The target is the phosphocarrier protein HPr from Actinomycetota, a small protein that relays phosphoryl groups during bacterial sugar uptake.

Target sequence: MASTTVTVGSTVGLHARPATVIAEAAAAYDDEILISLVDGDEDDEPADATSSLMIMALGAEHGDSVTVSSDDADAVAAIAALVEKNLDEE

Starting design, a helical minibinder of 65 residues: MSRRRRRFLQILQNLPEVIESLQSQGYDDDEVLRRIRDFLERFASPEFTEYILDIVREYLRRQNQ

Here is the predicted structure of the unmutated complex.
């Protein structure tokens, strides 16, 4: 199990556009990839990174910390890098 | 307002984008509705959930015209 904690780079947070970009990238990997808020509520579920709706439901805002985890370390690195980017440009 | 409430309001304010995001992942209309229903049931009454689902159904119907 690999994991890393990164800061959400999108200035509007993980809204539909950034969430879709992340979900499409995550679909290329066979292993489950989870994204969770570091300071989330007890009843918050980790988001399946292939589900843009679950990513949006995290409520992660610009500057929030999230943990990306998977058995595939390459997937963790790739998805964490996307979370850190400001995906709102263009 | 709480993080949970903010998440709920953000989804509702962006329904067209949410629907289109699910469609881009390959989900058909039934699957889009099922996933949105599952989300709404966490936060809203059954009555409000059905109200929003009717709006989603109309949006999907208009896309097909």
């Amino acid at each position: 199990m690999a994991s890393t904690t990164v800061t959400v780079g999108s200035t509007v947070g993980l809204h539909a556009r950034p969430a879709t970009v992340i979900a499409e990238a995550a679909a290329a990997y066979d292993d489950e990839i989870l994204i969770s808020l570091v300071d989330g509520d007890e009843d918050d579920e980790p988001a399946d990174a292939t589900s843009s709706l679950m990513i949006m439901a995290l409520g992660a805002e610009h500057g929030d910390s999230v943990t990306v985890s998977s058995d595939d370390a390459d997937a963790v690195a790739a998805i964490a890098a996307l979370v850190e980017k400001n995906l709102d440009e263009e | 307002m709480s993080r949970r409430r903010r998440r709920f309001l953000q989804i509702l304010q962006n329904l067209p984008e949410v629907i289109e995001s699910l469609q881009s992942q390959g989900y058909d209309d039934d699957e889009v509705l099922r996933r949105i229903r599952d989300f709404l049931e966490r936060f809203a009454s059954p009555e409000f959930t059905e109200y929003i689902l009717d709006i989603v159904r109309e949006y999907l119907r208009r896309q097909n015209q």

The site is a hydrophobic patch on a target helix, made up of L53, M54, M56, A57 and L58. Around it lie A16 and T20 on another helix, and an acidic edge that includes D41, D44, E45 and D64. Every structure described here, and every gain, loss or lack of change in binding, is a computed estimate rather than a measurement.

## Positions 18 and 35

When V to N at position 18 and R to I at position 35 enter the starting design, predicted binding weakens. The binder's V18, on helix 2, rests against target M56, while R35 on helix 3 only grazes target L53. The variant has no reliable pose, but a polar amide may be a poor partner for methionine. Neither mutation is kept.

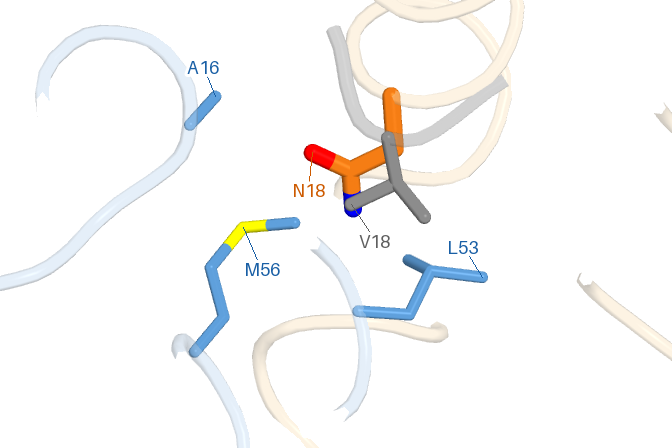
V to N at position 18 near target A16, L53 and M56, with the old side chain gray, the new one orange and target residues blue. Dashes in these pictures mark polar contacts in a single prediction; only those that persist from model to model count as bonds in the text.

## Positions 10, 25 and 42

With Q to E at positions 10 and 25 and R to H at position 42, the binder is predicted to grip the target less well. Originally, Q25 hydrogen bonds to target T50 and S52, R42 forms a salt bridge with target E45, and Q10 brushes target E61. The new contacts are uncertain, though added negative charge plausibly suits this acidic target poorly. The starting design stays.

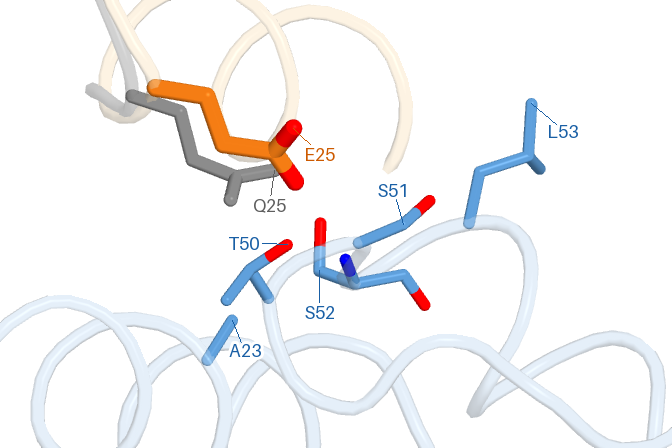
Q to E at position 25, overlaid on the earlier pose, near target T50, S51 and S52.

## Positions 17, 21 and 39

The predicted outcome of E to L at position 17, S to N at position 21 and F to R at position 39 is a large loss. In the starting binder, E17 skims target A16, S21 hydrogen bonds to target T20 and S52, and F39 covers target L53 and A57. No dependable pose emerges. Placing a charge on the hydrophobic patch is one likely cost, and the set is dropped.

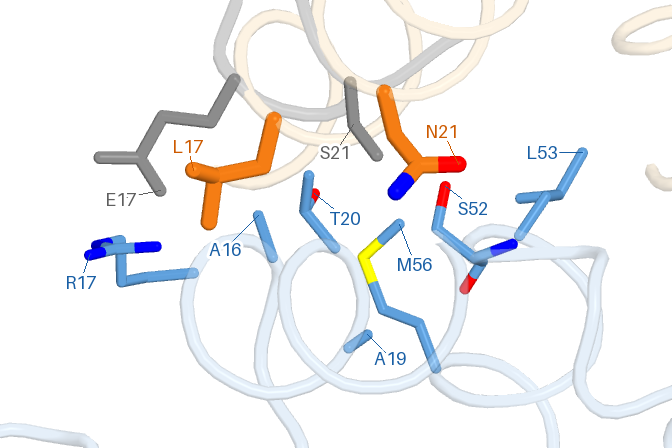
S to N at position 21 and E to L at position 17, overlaid on the earlier pose, near target A16, T20 and S52.

## Positions 3, 6 and 7

When R to K at position 3, R to V at position 6 and R to M at position 7 are introduced, modelled binding weakens. On binder helix 1, R3 and R7 form salt bridges with target D64 and D44, respectively, and both hydrogen bond to the target backbone. R6 has no steady partner. The variant cannot be placed reliably, but methionine could not supply those polar bonds. All three arginines stay.

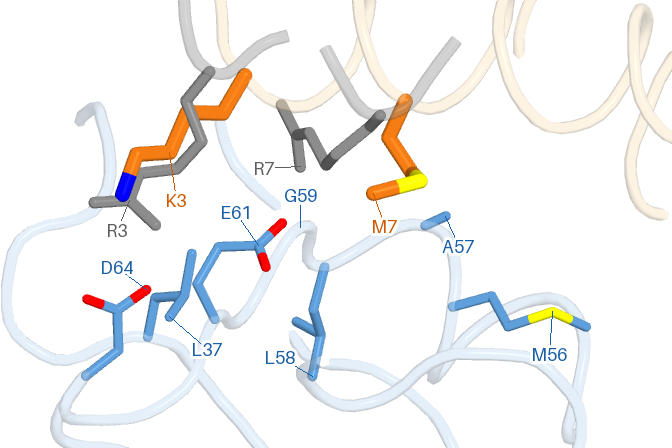
R to M at position 7 and R to K at position 3 near target L37, A57, G59 and D64.

## Positions 4, 18 and 42

With R to Q at position 4, V to A at position 18 and R to H at position 42, the predicted grip is far better. Binder position 4 trades a salt bridge with target D43 for packing against D44 and A57 and a hydrogen bond to the E45 backbone. Position 42 replaces its salt bridge to target E45 with a hydrogen bond and lies against E45 and M54. The smaller A18 gives up target M56 and just reaches L53.

Close fit may matter more here than exposed charge pairs, though no mutation can take the credit alone. This becomes the best design so far.

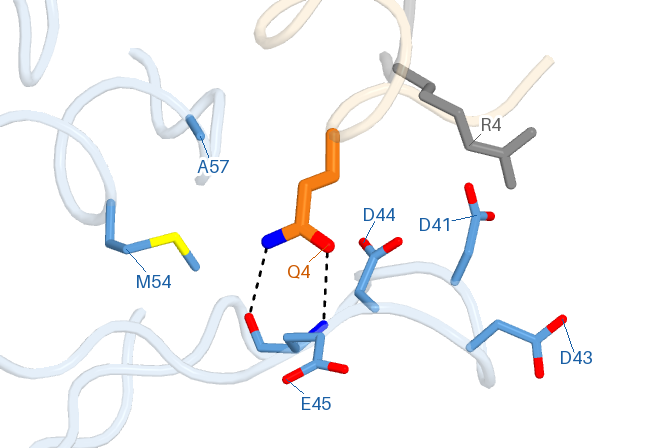
R to Q at position 4 near target D43, D44, E45 and A57.

## Positions 10, 17 and 18

The computed outcome of Q to E at position 10, E to F at position 17 and A to M at position 18 is an improvement. The binder's F17 gains contact with target A16, and M18 and the unchanged L22 now sit against target L53. Position 10 has no steady contact in either form. The added nonpolar packing seems to outweigh losses that include the hydrogen bond from S21 to target T20. All three mutations carry forward.

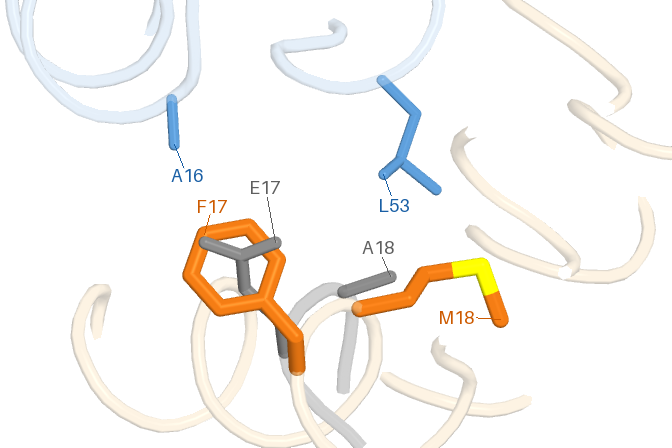
E to F at position 17 and A to M at position 18 near target A16 and L53.

## Positions 12 and 21

When L to V at position 12 and S to V at position 21 join the best design so far, predicted binding improves. Binder position 12 stays off the interface. V21 lightly touches target A16 and T20, as serine does, and also S52 and M56. Valine may suit these partly nonpolar surroundings, but such faint contacts do not clearly explain the gain. Both mutations are kept.

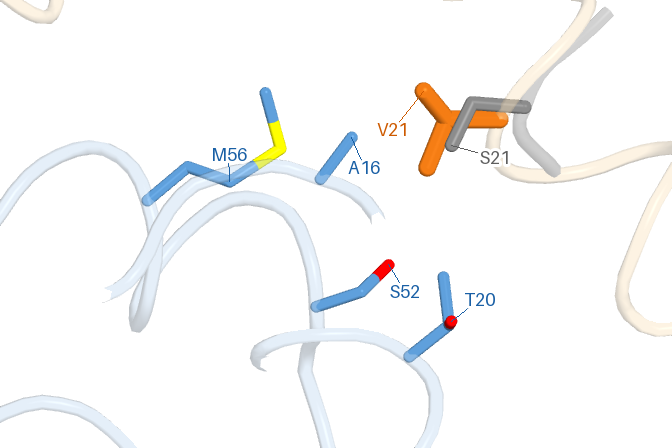
S to V at position 21 near target A16, T20, S52 and M56.

## Positions 39 and 43

With F to N at position 39 and F to T at position 43, the expected grip is far worse. On binder helix 3, F39 spans target L53, M54 and A57, and F43 leans on M54. Small polar side chains probably leave this patch poorly covered. The variant yields no trustworthy pose and is set aside.

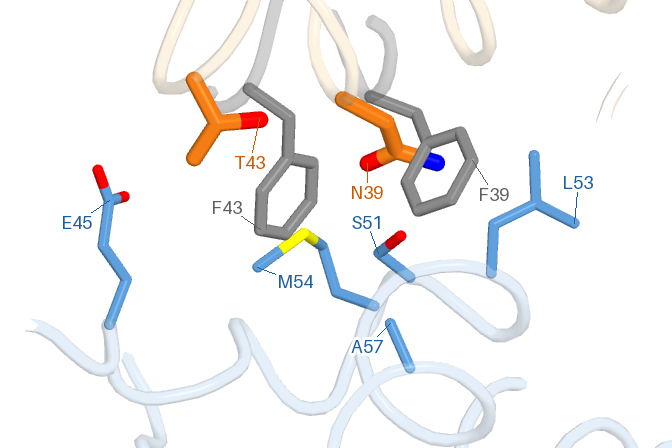
F to N at position 39 and F to T at position 43, overlaid on the earlier pose, near target L53, M54 and A57.

## Positions 25 and 39

The modelled result of Q to Y at position 25 and F to L at position 39 is a large loss. The binder's Y25 still meets target T20 but lacks glutamine's hydrogen bond to S52. L39 holds target L53 and M54 but falls short of A57. Binder R3 and H42 also lose contacts, suggesting a disturbance across the interface. Neither mutation stays.

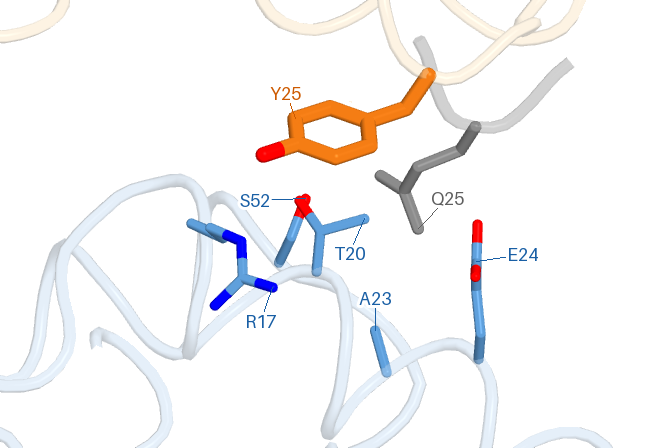
Q to Y at position 25 near target T20, E24 and S52.

## Positions 4, 17 and 42

When Q to Y at position 4, F to Y at position 17 and H to K at position 42 are introduced, predicted binding falls sharply. The binder's Y4 and K42 still touch the target, but neither hydrogen bonds to its E45. Y17 only grazes target A16, and F43 leaves target M54. The missing bonds may explain much of the drop, and the variant is discarded.

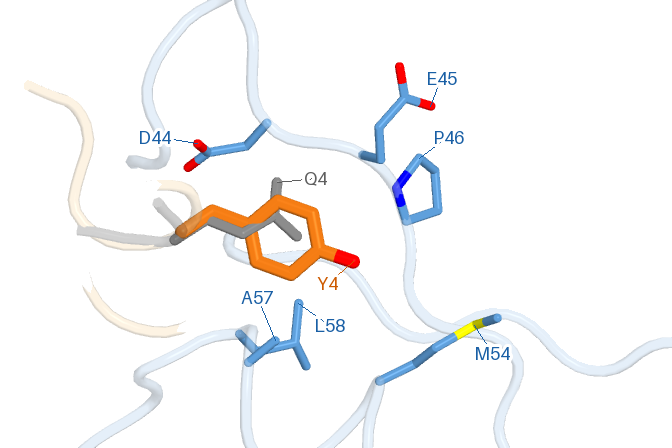
Q to Y at position 4 near target D44, E45, A57 and L58.

## Positions 21 and 39

With V to H at position 21 and F to I at position 39, the binder is predicted to hold on far less well. Histidine may crowd the space by target T20 and S52 where valine makes light contact, and isoleucine may lack the ring's reach across target L53, M54 and A57. The pose is too uncertain to tell, and neither is kept.

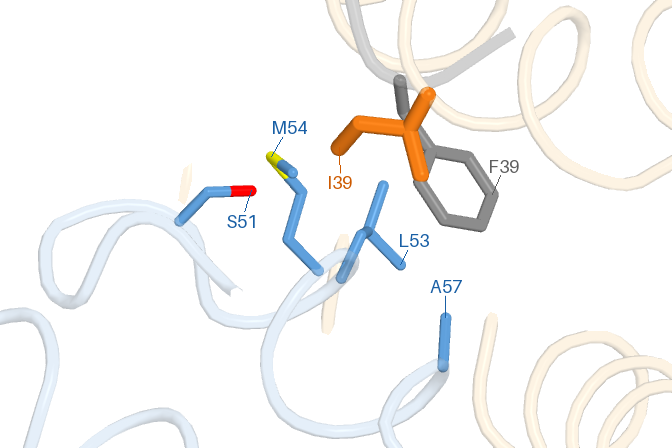
F to I at position 39 near target L53, M54 and A57.

## Positions 11, 36 and 39

The predicted outcome of I to V at position 11, I to L at position 36 and F to V at position 39 is a steep loss. Beforehand, the binder's I11 sits on target M56 and A57, and I36 brushes target L53. No reliable pose remains, but shrinking both I11 and F39 plausibly leaves gaps over the hydrophobic patch. The set is dropped.

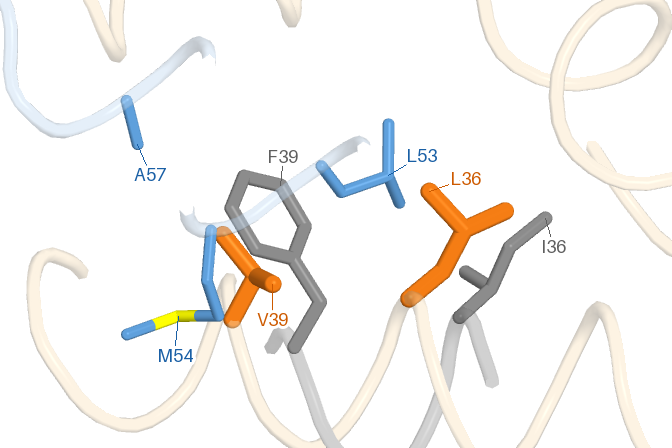
F to V at position 39 and I to L at position 36 near target L53, M54 and A57.

## Positions 7, 11 and 22

When R to L at position 7, I to M at position 11 and L to A at position 22 are made, computed binding is much weaker. Binder position 7 loses a hydrogen bond to target H15 and its contact with A57, and A22 no longer reaches target L53. M11 adds contact with that leucine, apparently too little to compensate. None carries forward.

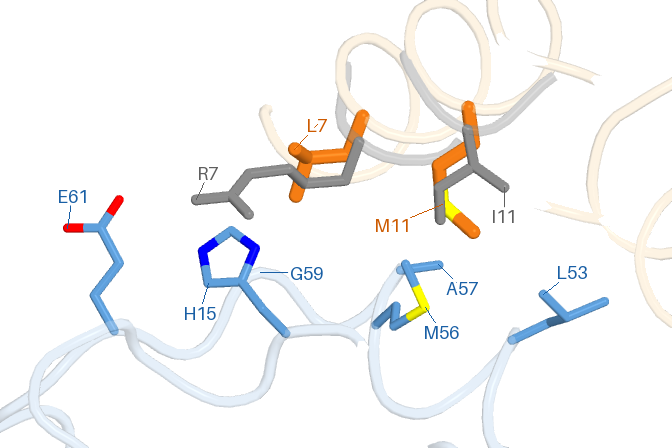
R to L at position 7 and I to M at position 11 near target H15, L53, M56, A57 and G59.

## Positions 4 and 18

With Q to R at position 4 and M to T at position 18, the modelled grip is far worse. The binder's R4 keeps the bond to the target E45 backbone but shifts its packing from A57 to E45, while H42 stops packing there. T18 still meets target L53. These modest shifts do not readily explain so large a loss. Both mutations are dropped.

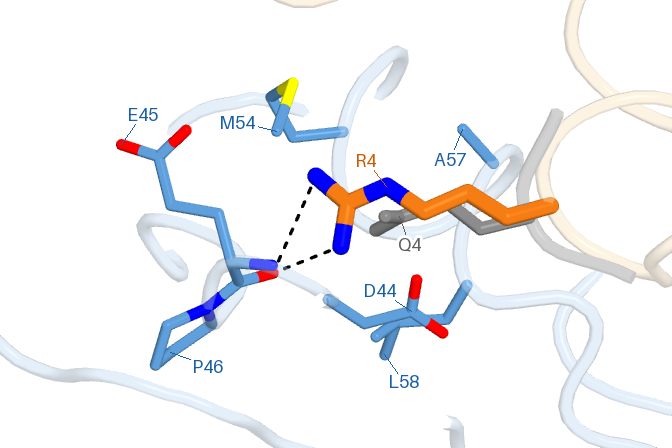
Q to R at position 4 near target D44, E45 and A57.

## Positions 17 and 39

The expected result of F to Q at position 17 and F to L at position 39 is a loss. The binder's Q17 lets go of target A16, and L39 retains only target L53, while F43 slips from target M54 to A57. Removing both rings probably thins the nonpolar interface. The phenylalanines stay.

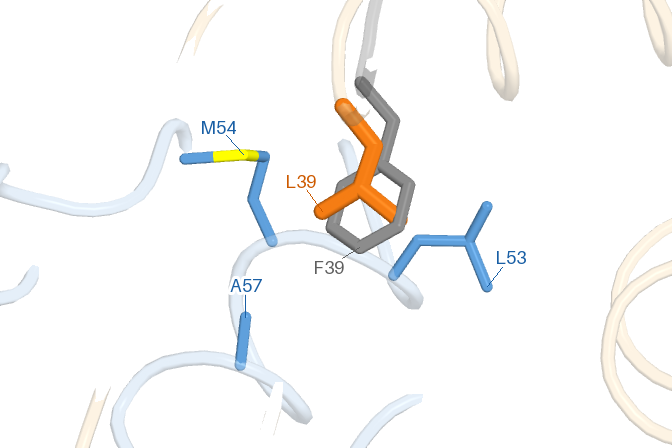
F to L at position 39 near target L53, M54 and A57.

## Positions 9 and 18

When L to Q at position 9 and M to A at position 18 are introduced, predicted binding is essentially unchanged. Binder position 9 has no steady target contact either way, and A18 merely skims target L53 where methionine rests against it. That packing therefore seems dispensable, perhaps because binder L22 and F39 also cover this leucine. The best design so far is retained.

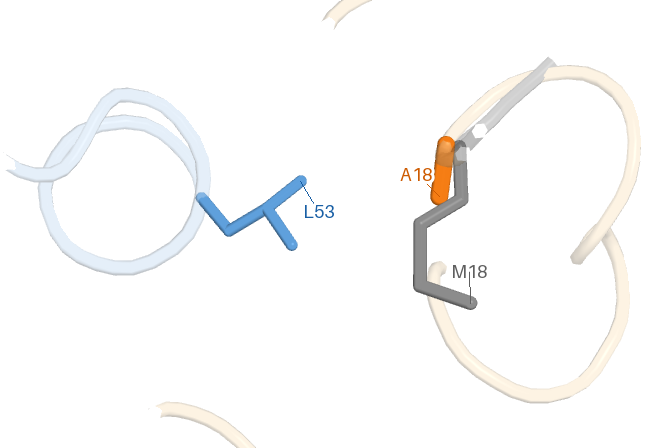
M to A at position 18 near target L53.

## Positions 2, 39 and 42

With S to Y at position 2, F to W at position 39 and H to A at position 42, the predicted grip is much poorer. Beforehand, S2 in the binder's opening loop touches target D41, while F39 and H42 share target M54. Tryptophan may be too bulky there, and alanine cannot replace histidine's bond to target E45. The variant lacks a credible pose and is not kept.

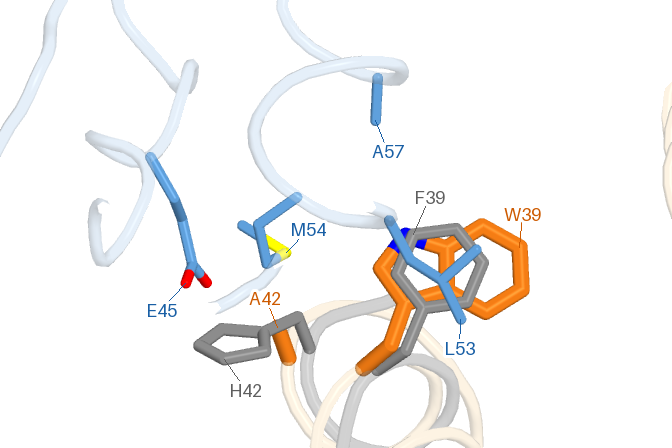
F to W at position 39 and H to A at position 42, overlaid on the earlier pose, near target E45, L53, M54 and A57.

## Positions 4 and 35

The computed outcome of Q to G at position 4 and R to V at position 35 is a large loss. The binder's Q4 and R35 hydrogen bond to the target backbone at E45 and T50, respectively. Neither replacement has a side chain that can do so, and glycine may also loosen helix 1, though the new pose is unresolved. Neither is adopted.

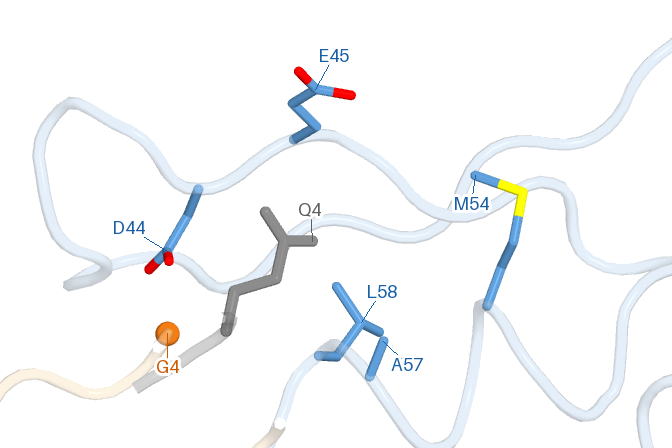
Q to G at position 4 near target D44, E45 and A57.

## What the predictions favor

The best design overall comes from the variant at positions 12 and 21. It differs from the start by Q4, E10, V12, F17, M18, V21 and H42, and is predicted to bind far better, with a confidently modelled interface.

Final sequence: MSRQRRRFLEIVQNLPFMIEVLQSQGYDDDEVLRRIRDFLEHFASPEFTEYILDIVREYLRRQNQ

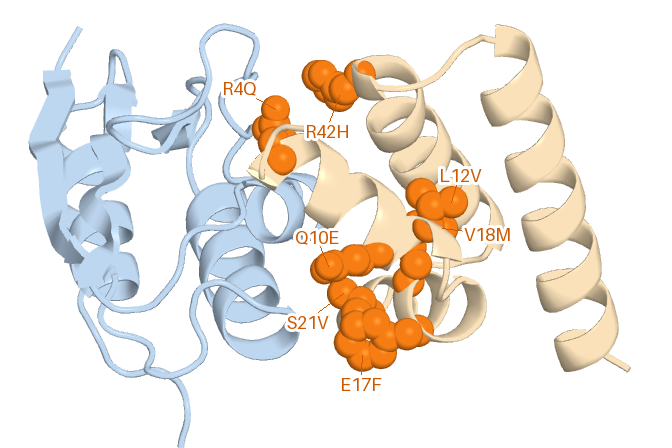
The final complex, with the target pale blue, the binder pale orange and side chains that differ from the start as orange spheres.

The predictions favor a binder that covers the target's L53, M54, M56 and A57 with well-fitted nonpolar side chains, here I11, L22, F39 and F43, with F17 extending the cover to target A16. Phenylalanine looks best suited to position 39: every variant that replaces it fares worse, although each also carries other mutations. Position 18 appears to accept alanine or methionine.

Around the patch, they favor side chains that make specific polar bonds: Q4 and H42 to target E45, Q25 to target S52, and R3, R7 and R35 to target D64, H15 and the T50 backbone, respectively. Despite the acidic edge, variants with glutamine at position 4 and histidine at position 42 include the best predicted binder, while those restoring a positive charge at either fall well behind it. The changes to avoid, by these estimates, are those that put polar or charged groups on the hydrophobic patch, resize the ring at its center, or strip hydrogen bonds from its rim.